# Fitting a nanobody to an Hpt domain

Our target was an Hpt domain-containing protein from Succinimonas, possibly just one domain of it. The site lay across its helices, where small and hydrophobic side chains ran between charged ones.

The target sequence: MNNIDNINKKYIDETVGITGAEPFTAALGLFRTQVSEYIASCRTYFRKGEYEEAGRELHKIKGAASSIGLSRLAVKAKEMELSLLEKRENYPFDPEIAAFNELVVQDEATLGQYLKSFPE

The starting nanobody: QVKLQESGGGLVQPGESLTLSCAVSVRIDDVVVAGWYRQAPGKQREMVASIFIRGGPKYLDSVKGRFTVSRDNTKNTVKLQMNSLKPEDTAIYYCNAMVLRDGRSGHYWGQGTQVTVSS

In silico complex, binder last:
């Protein structure tokens, strides 16, 4: 099985060719914390019935994921944003977030391992 | 949208100094890493100096001891002090920053500033 399809290999390769891998490693080290903050905000807005604001938090996750080449996470975050805005109070928040967090663990590991494959 | 604005390039003689400045339109605390890259005609763009939010500066071997990168959190700028300039330092110098912040996350480049060192 090849998890590399879950990240934007072309973008990472091109950028690492110029900057080295260290900028991506540094950003990845901050990613999980930042995503957790956006999820917490998203949950608060959702519970208050503020669905536009909740959707904006998911949009921030999409942007953060895209910026470091976590393309599967970016696509999933966008799908969740659109689904939340469509379904509103009927959006299955807890199952969707739990599934998303499982993908975060997997794709962070994939990117982290991939970045180690570049020369120092 | 994050904007990076370089300034300070120009034409100088060998041995002279220049200071490049890069104004960043977000708080520097939101910048995970910023740096200076250069591209001479016919060559690939290469890292000259970078500075990380959680680390010291890194330098291209050929500029160590001559160039110093720094950041000013109050002015939201990244600077490159270039001393003892050589003709081989002639290039377009680009500012680069990786930002991880809300709707502004991304990897941004400036438009570049020309540095020419001639005898």
């Amino acid at each position: 099985m090849n998890n590399i399809d879950n990240i934007n290999k072309k973008y990472i390769d091109e950028t690492v060719g110029i900057t080295g891998a260290e900028p991506f490693t540094a950003a990845l080290g901050l990613f999980r914390t930042q995503v957790s903050e956006y999820i917490a905000s998203c949950r608060t807005y959702f519970r208050k019935g503020e669905y536009e604001e909740a959707g904006r938090e998911l949009h921030k996750i999409k942007g953060a994921a895209s910026s470091i080449g976590l393309s599967r996470l970016a696509v999933k975050a966008k799908e969740m944003e659109l689904s939340l805005l469509e379904k509103r109070e009927n959006y299955p928040f807890d199952p969707e977030i739990a599934a998303f967090n499982e993908l975060v663990v997997q794709d962070e590991a994939t990117l982290g391992q991939y970045l180690k494959s570049f020369p120092e | 949208q994050v904007k990076l604005q370089e300034s300070g390039g120009g034409l100088v003689q060998p041995g002279e100094s220049l200071t490049l400045s890069c104004a960043v339109s977000v708080r520097i605390d939101d910048v995970v890493v910023a740096g200076w890259y250069r591209q001479a005609p016919g060559k690939q763009r290469e890292m000259v100096a970078s500075i990380f939010i959680r680390g010291g500066p890194k330098y291209l071997d050929s500029v160590k001891g001559r160039f110093t990168v720094s950041r000013d959190n109050t002015k939201n700028t990244v600077k490159l002090q270039m001393n003892s300039l050589k003709p081989e330092d002639t290039a377009i110098y680009y500012c680069n920053a990786m930002v991880l912040r809300d709707g502004r996350s991304g990897h941004y480049w400036g438009q570049g500033t020309q540095v020419t060192v001639s005898s």

The structures and binding outcomes were all computed, and none was measured. Residues are numbered sequentially along each chain, without an antibody numbering scheme.

Let's walk across the starting interface. In the binder's CDR1, V32 rested on target A26 and L30, and V33 on target P23. In CDR2, F52 and K58 met target E22. CDR3 contributed M98, L100, D102 and H107, while framework residues Y37, R45 and W109 gathered around target I18. This design was our first running best.

## D102N

We began with D102N, and the predicted verdict was an impaired binder. In CDR3, D102 had made hydrogen bonds to target Y38, including through the backbone, and leaned against target K60. Asparagine kept the shape but dropped the negative charge, which may have mattered beside a lysine. The variant could not be placed reliably, so its contacts remained unknown, and we kept D102.

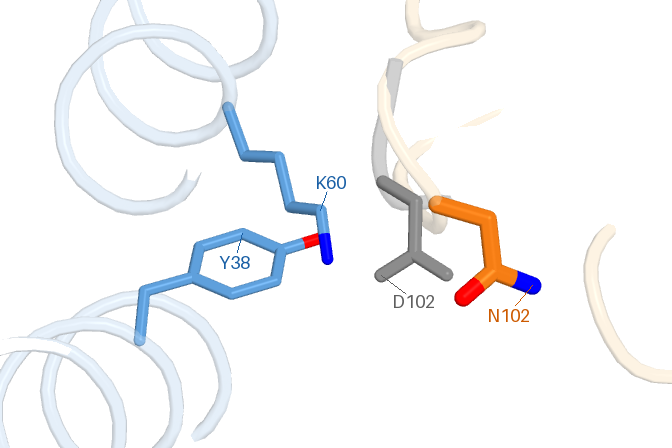
D102N beside target Y38 and K60, with the old side chain in gray, the new one in orange and target residues in blue. Throughout, dashed lines are the polar contacts of just the one model drawn; some don't hold up in repeat predictions, and the text doesn't count them.

## D102E

Probably, D102E left the binder holding the target less tightly, according to the prediction. Glutamate preserved the charge and added one carbon, yet no dependable pose emerged. Taken with the asparagine result, this suggested that target Y38 and K60 suited both the charge and the short reach of aspartate. The starting design stayed.

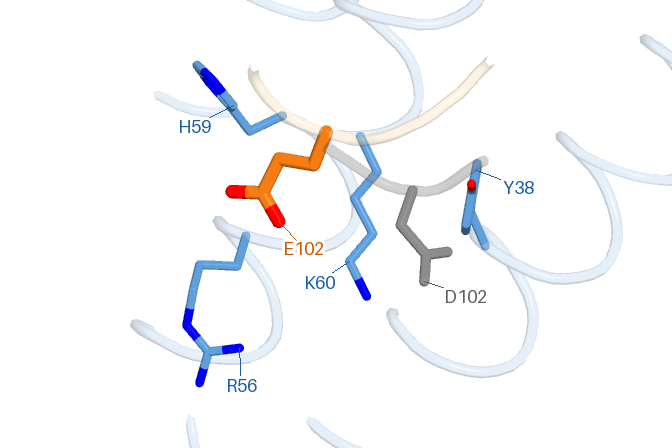
D102E with target Y38, R56, H59 and K60.

## L100Y

The likely effect of L100Y was much weaker predicted binding. This CDR3 leucine had nestled among target A27, L30, Q34 and A64, with a backbone hydrogen bond to Q34. With tyrosine, the complex became uncertain. A large, rigid ring tipped with a hydroxyl may have been too much for that mostly nonpolar patch, and the swap was dropped.

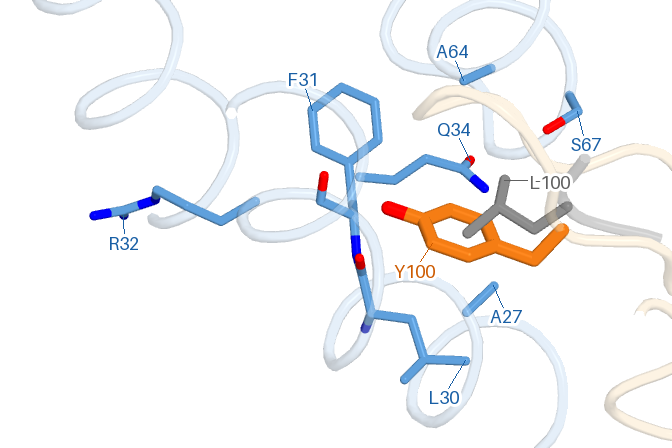
L100Y laid onto the earlier design's pose, among target residues including A27, L30, F31, Q34 and A64.

## R101Y

For R101Y, the computed verdict was an impaired binder. R101, in CDR3, had only grazed target Q34 and Y38, and the tyrosine variant had no trustworthy placement. The swap traded a flexible, positive side chain for an aromatic one, but such faint contacts did not explain the loss. We kept the arginine.

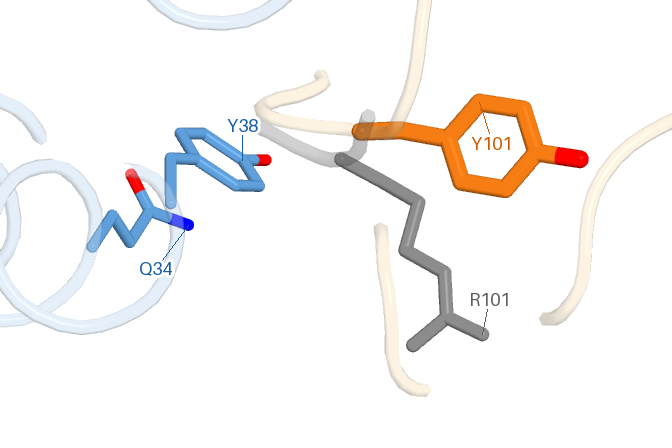
R101Y near target Q34 and Y38.

## V33S

By the prediction, V33S probably left the binder gripping the target far more tightly. Valine at this CDR1 position had packed against target P23, and serine did the same, so the contacts alone did not account for the gain. Perhaps a smaller, unbranched side chain let the loop settle more comfortably against the rigid proline ring. This candidate became the running best.

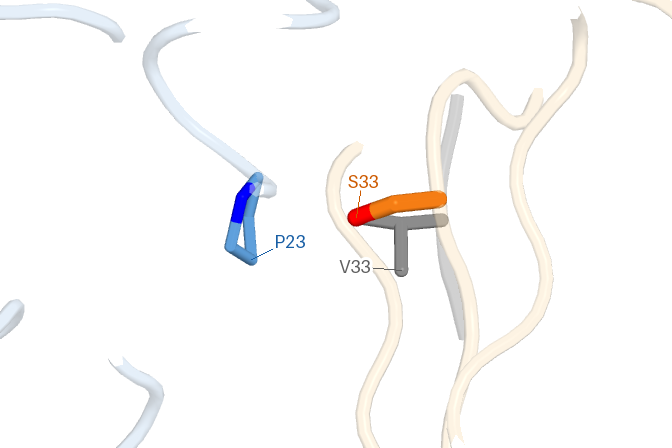
V33S against target P23.

## F52A/K58F

The expected effect of F52A/K58F was weaker binding. In the running best, CDR2 residue F52 lay against target E22 and P23, while binder K58 formed a salt bridge with that glutamate. Afterward, A52 merely brushed target A26, and F58 touched E22 with no charge to offer. Elsewhere, binder H107 gained contact with target P23, and binder V32 lost target A26.

Losing the salt bridge was a plausible cost, but so was shrinking position 52, and this pair could not separate them. Neither swap was carried forward.

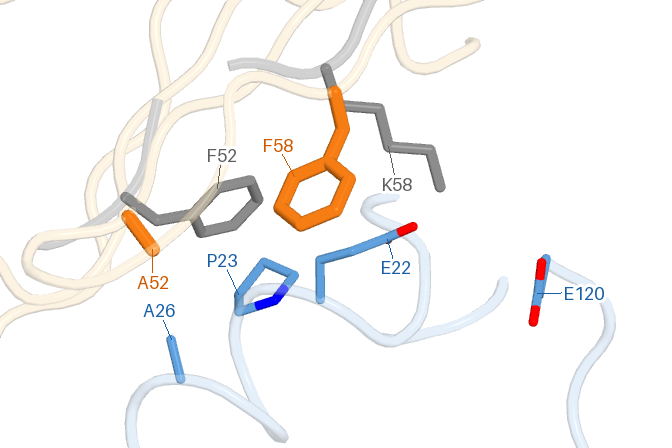
F52A/K58F with target E22, P23, A26 and E120.

## N96D

Next came N96D, with a predicted verdict of an equivalent binder. At the base of CDR3, asparagine had hardly reached target T19, and aspartate was no more involved. The added charge apparently had little to interact with on the target. The running best retained N96.

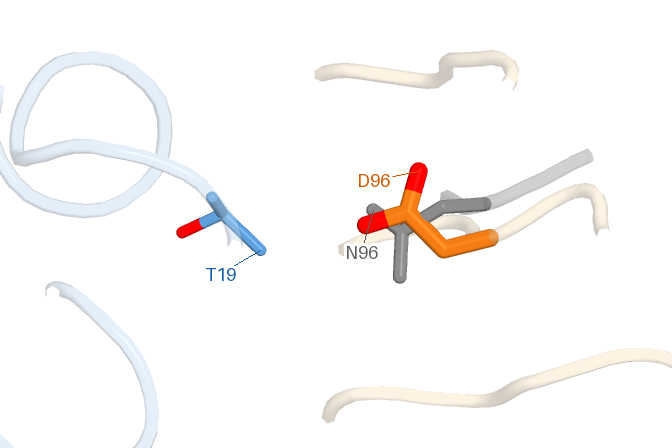
N96D near target T19.

## F52T/M98L

F52T/M98L probably tightened binding, as modelled. In CDR2, the smaller threonine kept contact with target E22 and touched target A26 in place of P23. In CDR3, methionine had reached target P23 and I68, whereas leucine held only P23.

Leucine is hydrophobic like methionine but less flexible, and threonine may have been a more agreeable neighbor for a glutamate. Either could have helped, and neither was tested alone. Both joined V33S in the running best.

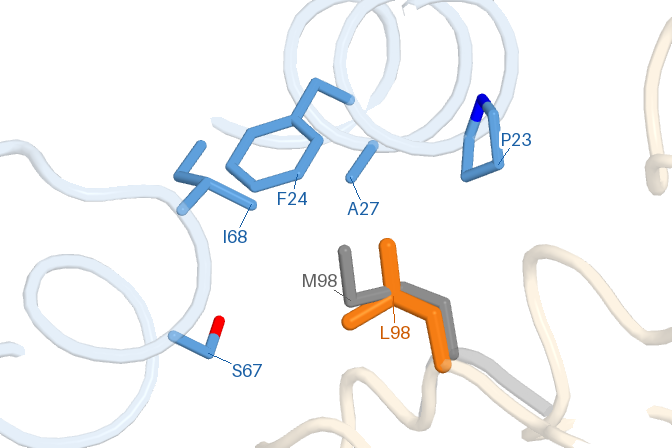
M98L with target P23, F24, A27, S67 and I68.

## L100F

The likely effect of L100F was that computed binding weakened. Binder L100 had been touching target A27, Q34 and A64. Phenylalanine kept those contacts and the backbone hydrogen bond to Q34, and it added target L30, F31 and I68.

Notice that touching more of the target did not make a better design. Since tyrosine had also fared badly, the trouble seemed to extend beyond its hydroxyl to the size or flatness of the ring. Leucine stayed.

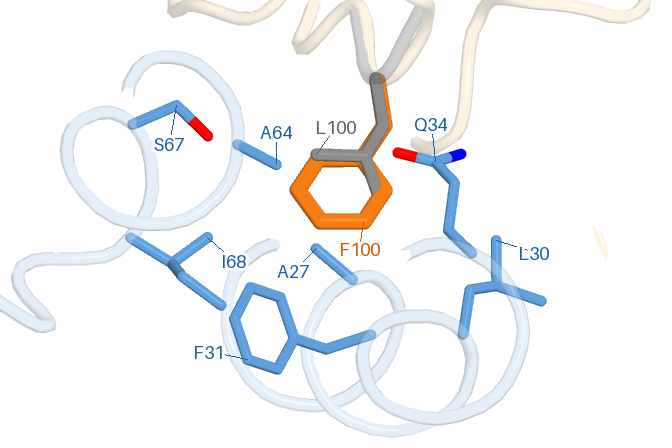
L100F among target A27, L30, F31, Q34, A64, S67 and I68.

## R54P

For R54P, the predicted verdict was an improved binder. This CDR2 arginine had rested on target G29 and hydrogen-bonded to its backbone, while proline made no lasting contact with the target. The lost contacts did not explain the gain. Proline restricts the backbone, so one possibility was that it steadied a useful loop shape. We carried R54P forward.

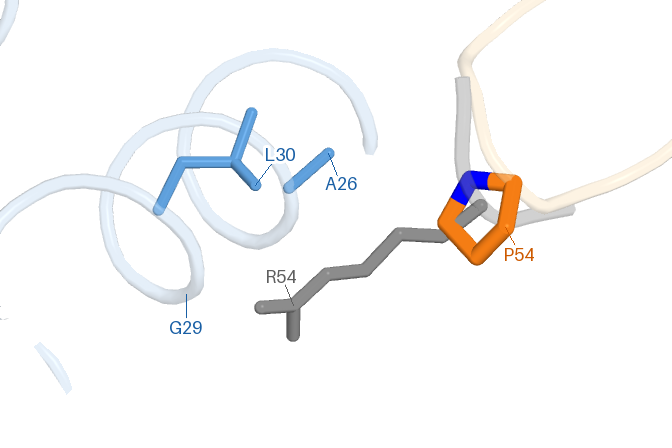
R54P near target A26, G29 and L30.

## V32Y/T52H

In the modelling, V32Y/T52H probably left the binder holding on far less tightly. V32 in CDR1 had sat against target A26 and A27, and T52 in CDR2 against target E22. With both enlarged, no convincing arrangement was found. Alanines let a partner come close to a helix, so a tyrosine there may have caused crowding, though the histidine could also have been responsible. Both swaps were set aside.

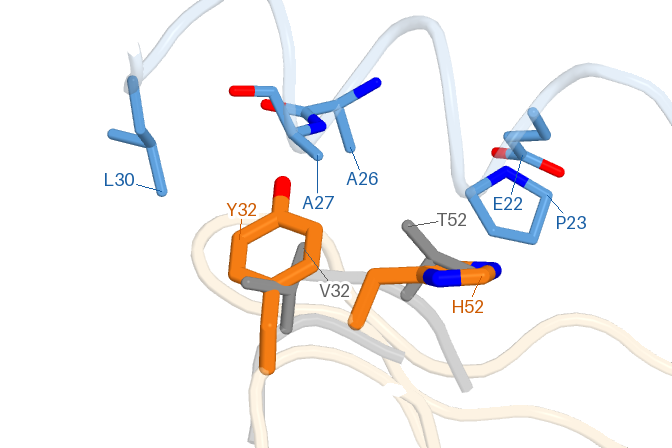
V32Y/T52H with target E22, P23, A26, A27 and L30.

## G103L

The expected effect of G103L was stronger binding. Glycine at this CDR3 position had scarcely met target K60. Leucine reached target R56, H59 and K60.

Why would a greasy side chain suit such polar company? Arginine and lysine carry their charges on long hydrocarbon stems, and histidine offers a ring face, so leucine plausibly found nonpolar surface to cover. G103L entered the running best.

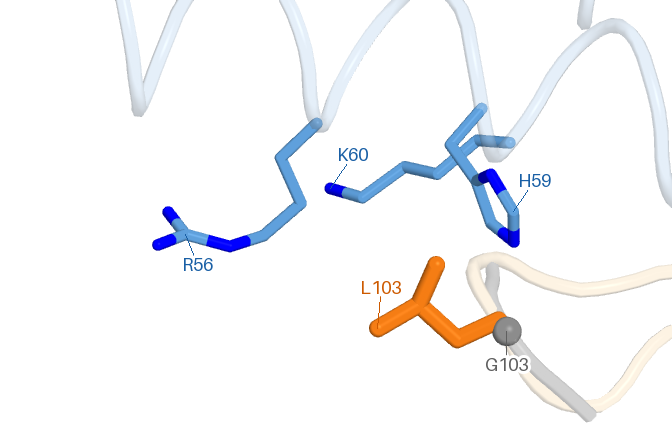
G103L beside target R56, H59 and K60.

## I53V

The I53V candidate drew a computed verdict of an equivalent binder. Both isoleucine and valine at this CDR2 position only skimmed target A26, so trimming one carbon presumably mattered little. Binder L98 picked up a contact with target A27, without a clear benefit. We stayed with I53.

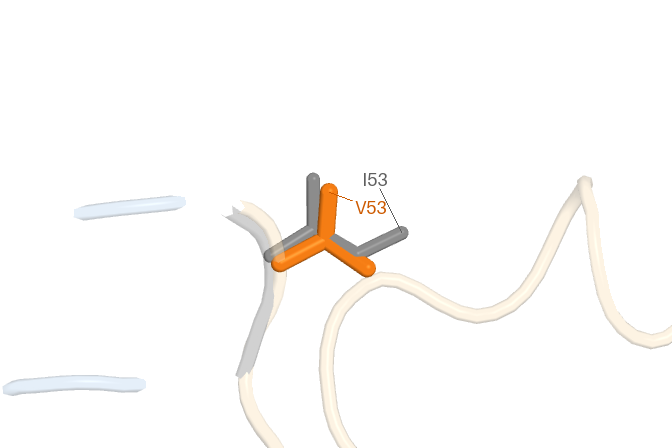
I53V, with no target residue close enough to be drawn.

## S33R

S33R probably loosened predicted binding a great deal. Serine in CDR1 had fitted against target P23, and the arginine variant could not be positioned with confidence. You might have expected neighboring target E22 to welcome a positive charge. But serine had now outperformed both valine and arginine, which pointed to limited room at this spot. S33 remained.

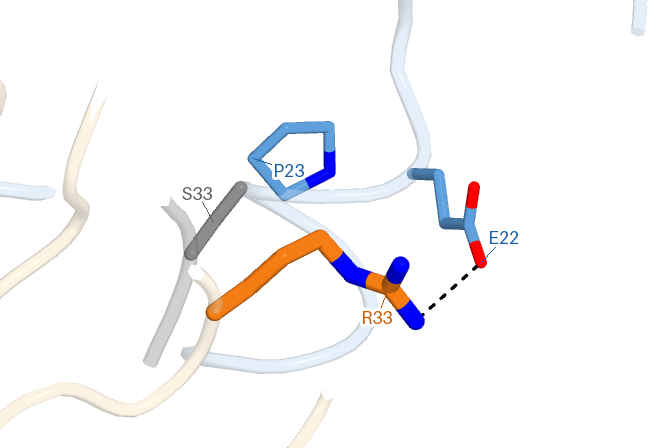
S33R with target E22 and P23.

## S33A/L100H

The likely effect of S33A/L100H was much weaker modelled binding. Binder S33 had contacted target P23, and binder L100 had lain among target A27, L30, Q34 and A64, with its backbone hydrogen bond to Q34. The new contacts could not be determined.

Histidine put a polar ring where other rings had already done poorly, making it a reasonable suspect. Still, alanine removed the serine hydroxyl and was never tried alone, so the blame stayed unassigned. We kept neither.

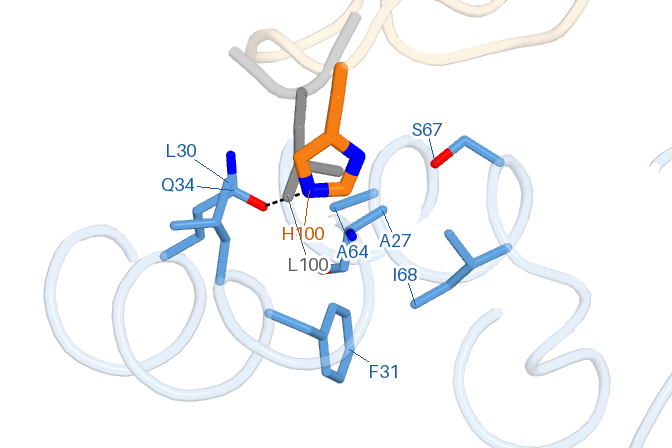
L100H among target A27, L30, F31, Q34, A64, S67 and I68.

## G106N/H107Q

For G106N/H107Q, the predicted verdict was a severely impaired binder. Toward the end of CDR3, G106 had lightly touched target S67, and H107 had rested on target T15. The variant yielded no reliable pose. Glycine may have allowed a turn or close approach that asparagine hindered, or glutamine may have been a poor substitute for the histidine ring. The running best was unchanged.

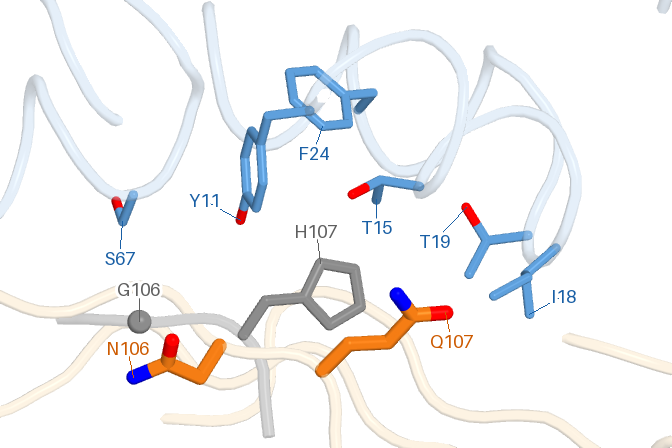
G106N/H107Q with target Y11, T15, I18, T19, F24 and S67.

## V33S/F52T/R54P/M98L/G103L

The overall best design carried V33S/F52T/R54P/M98L/G103L. It was predicted to bind far better than the start, and its interface was modelled with confidence.

Its sequence: QVKLQESGGGLVQPGESLTLSCAVSVRIDDVVSAGWYRQAPGKQREMVASITIPGGPKYLDSVKGRFTVSRDNTKNTVKLQMNSLKPEDTAIYYCNALVLRDLRSGHYWGQGTQVTVSS

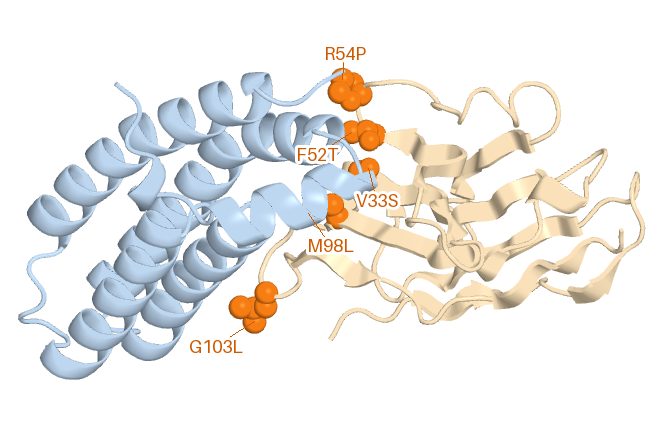
The whole final complex, with the target in pale blue, the binder in pale orange and the side chains that differ from the start as orange spheres.

So what did this target want from a binder? In CDR3, the predictions favored leucine at 100, seated among target A27, L30, Q34 and A64. They favored aspartate at 102, hydrogen-bonded to target Y38 and, in the final model, salt-bridged to target K60. Next door, they preferred leucine to glycine at 103, covering target R56, H59 and K60.

Along target E22 to A27, they favored modest side chains on the binder: V32, a small serine at 33, and T52 together with L98, while K58 supplied a positive partner for target E22. Proline suited binder position 54 without steady contact. Binder Y37, R45 and W109 covered target I18, though they were never varied, and binder S105 and H107 met target A64 and T15, respectively.

The predictions argued against rings at binder position 100, arginine at 33, tyrosine at 101, and even close relatives of aspartate at 102. They also disfavored F52A/K58F, V32Y/T52H and G106N/H107Q as pairs. Overall, they favored compact side chains against the middle of this helical site, with added hydrophobic bulk where position 103 could reach more surface.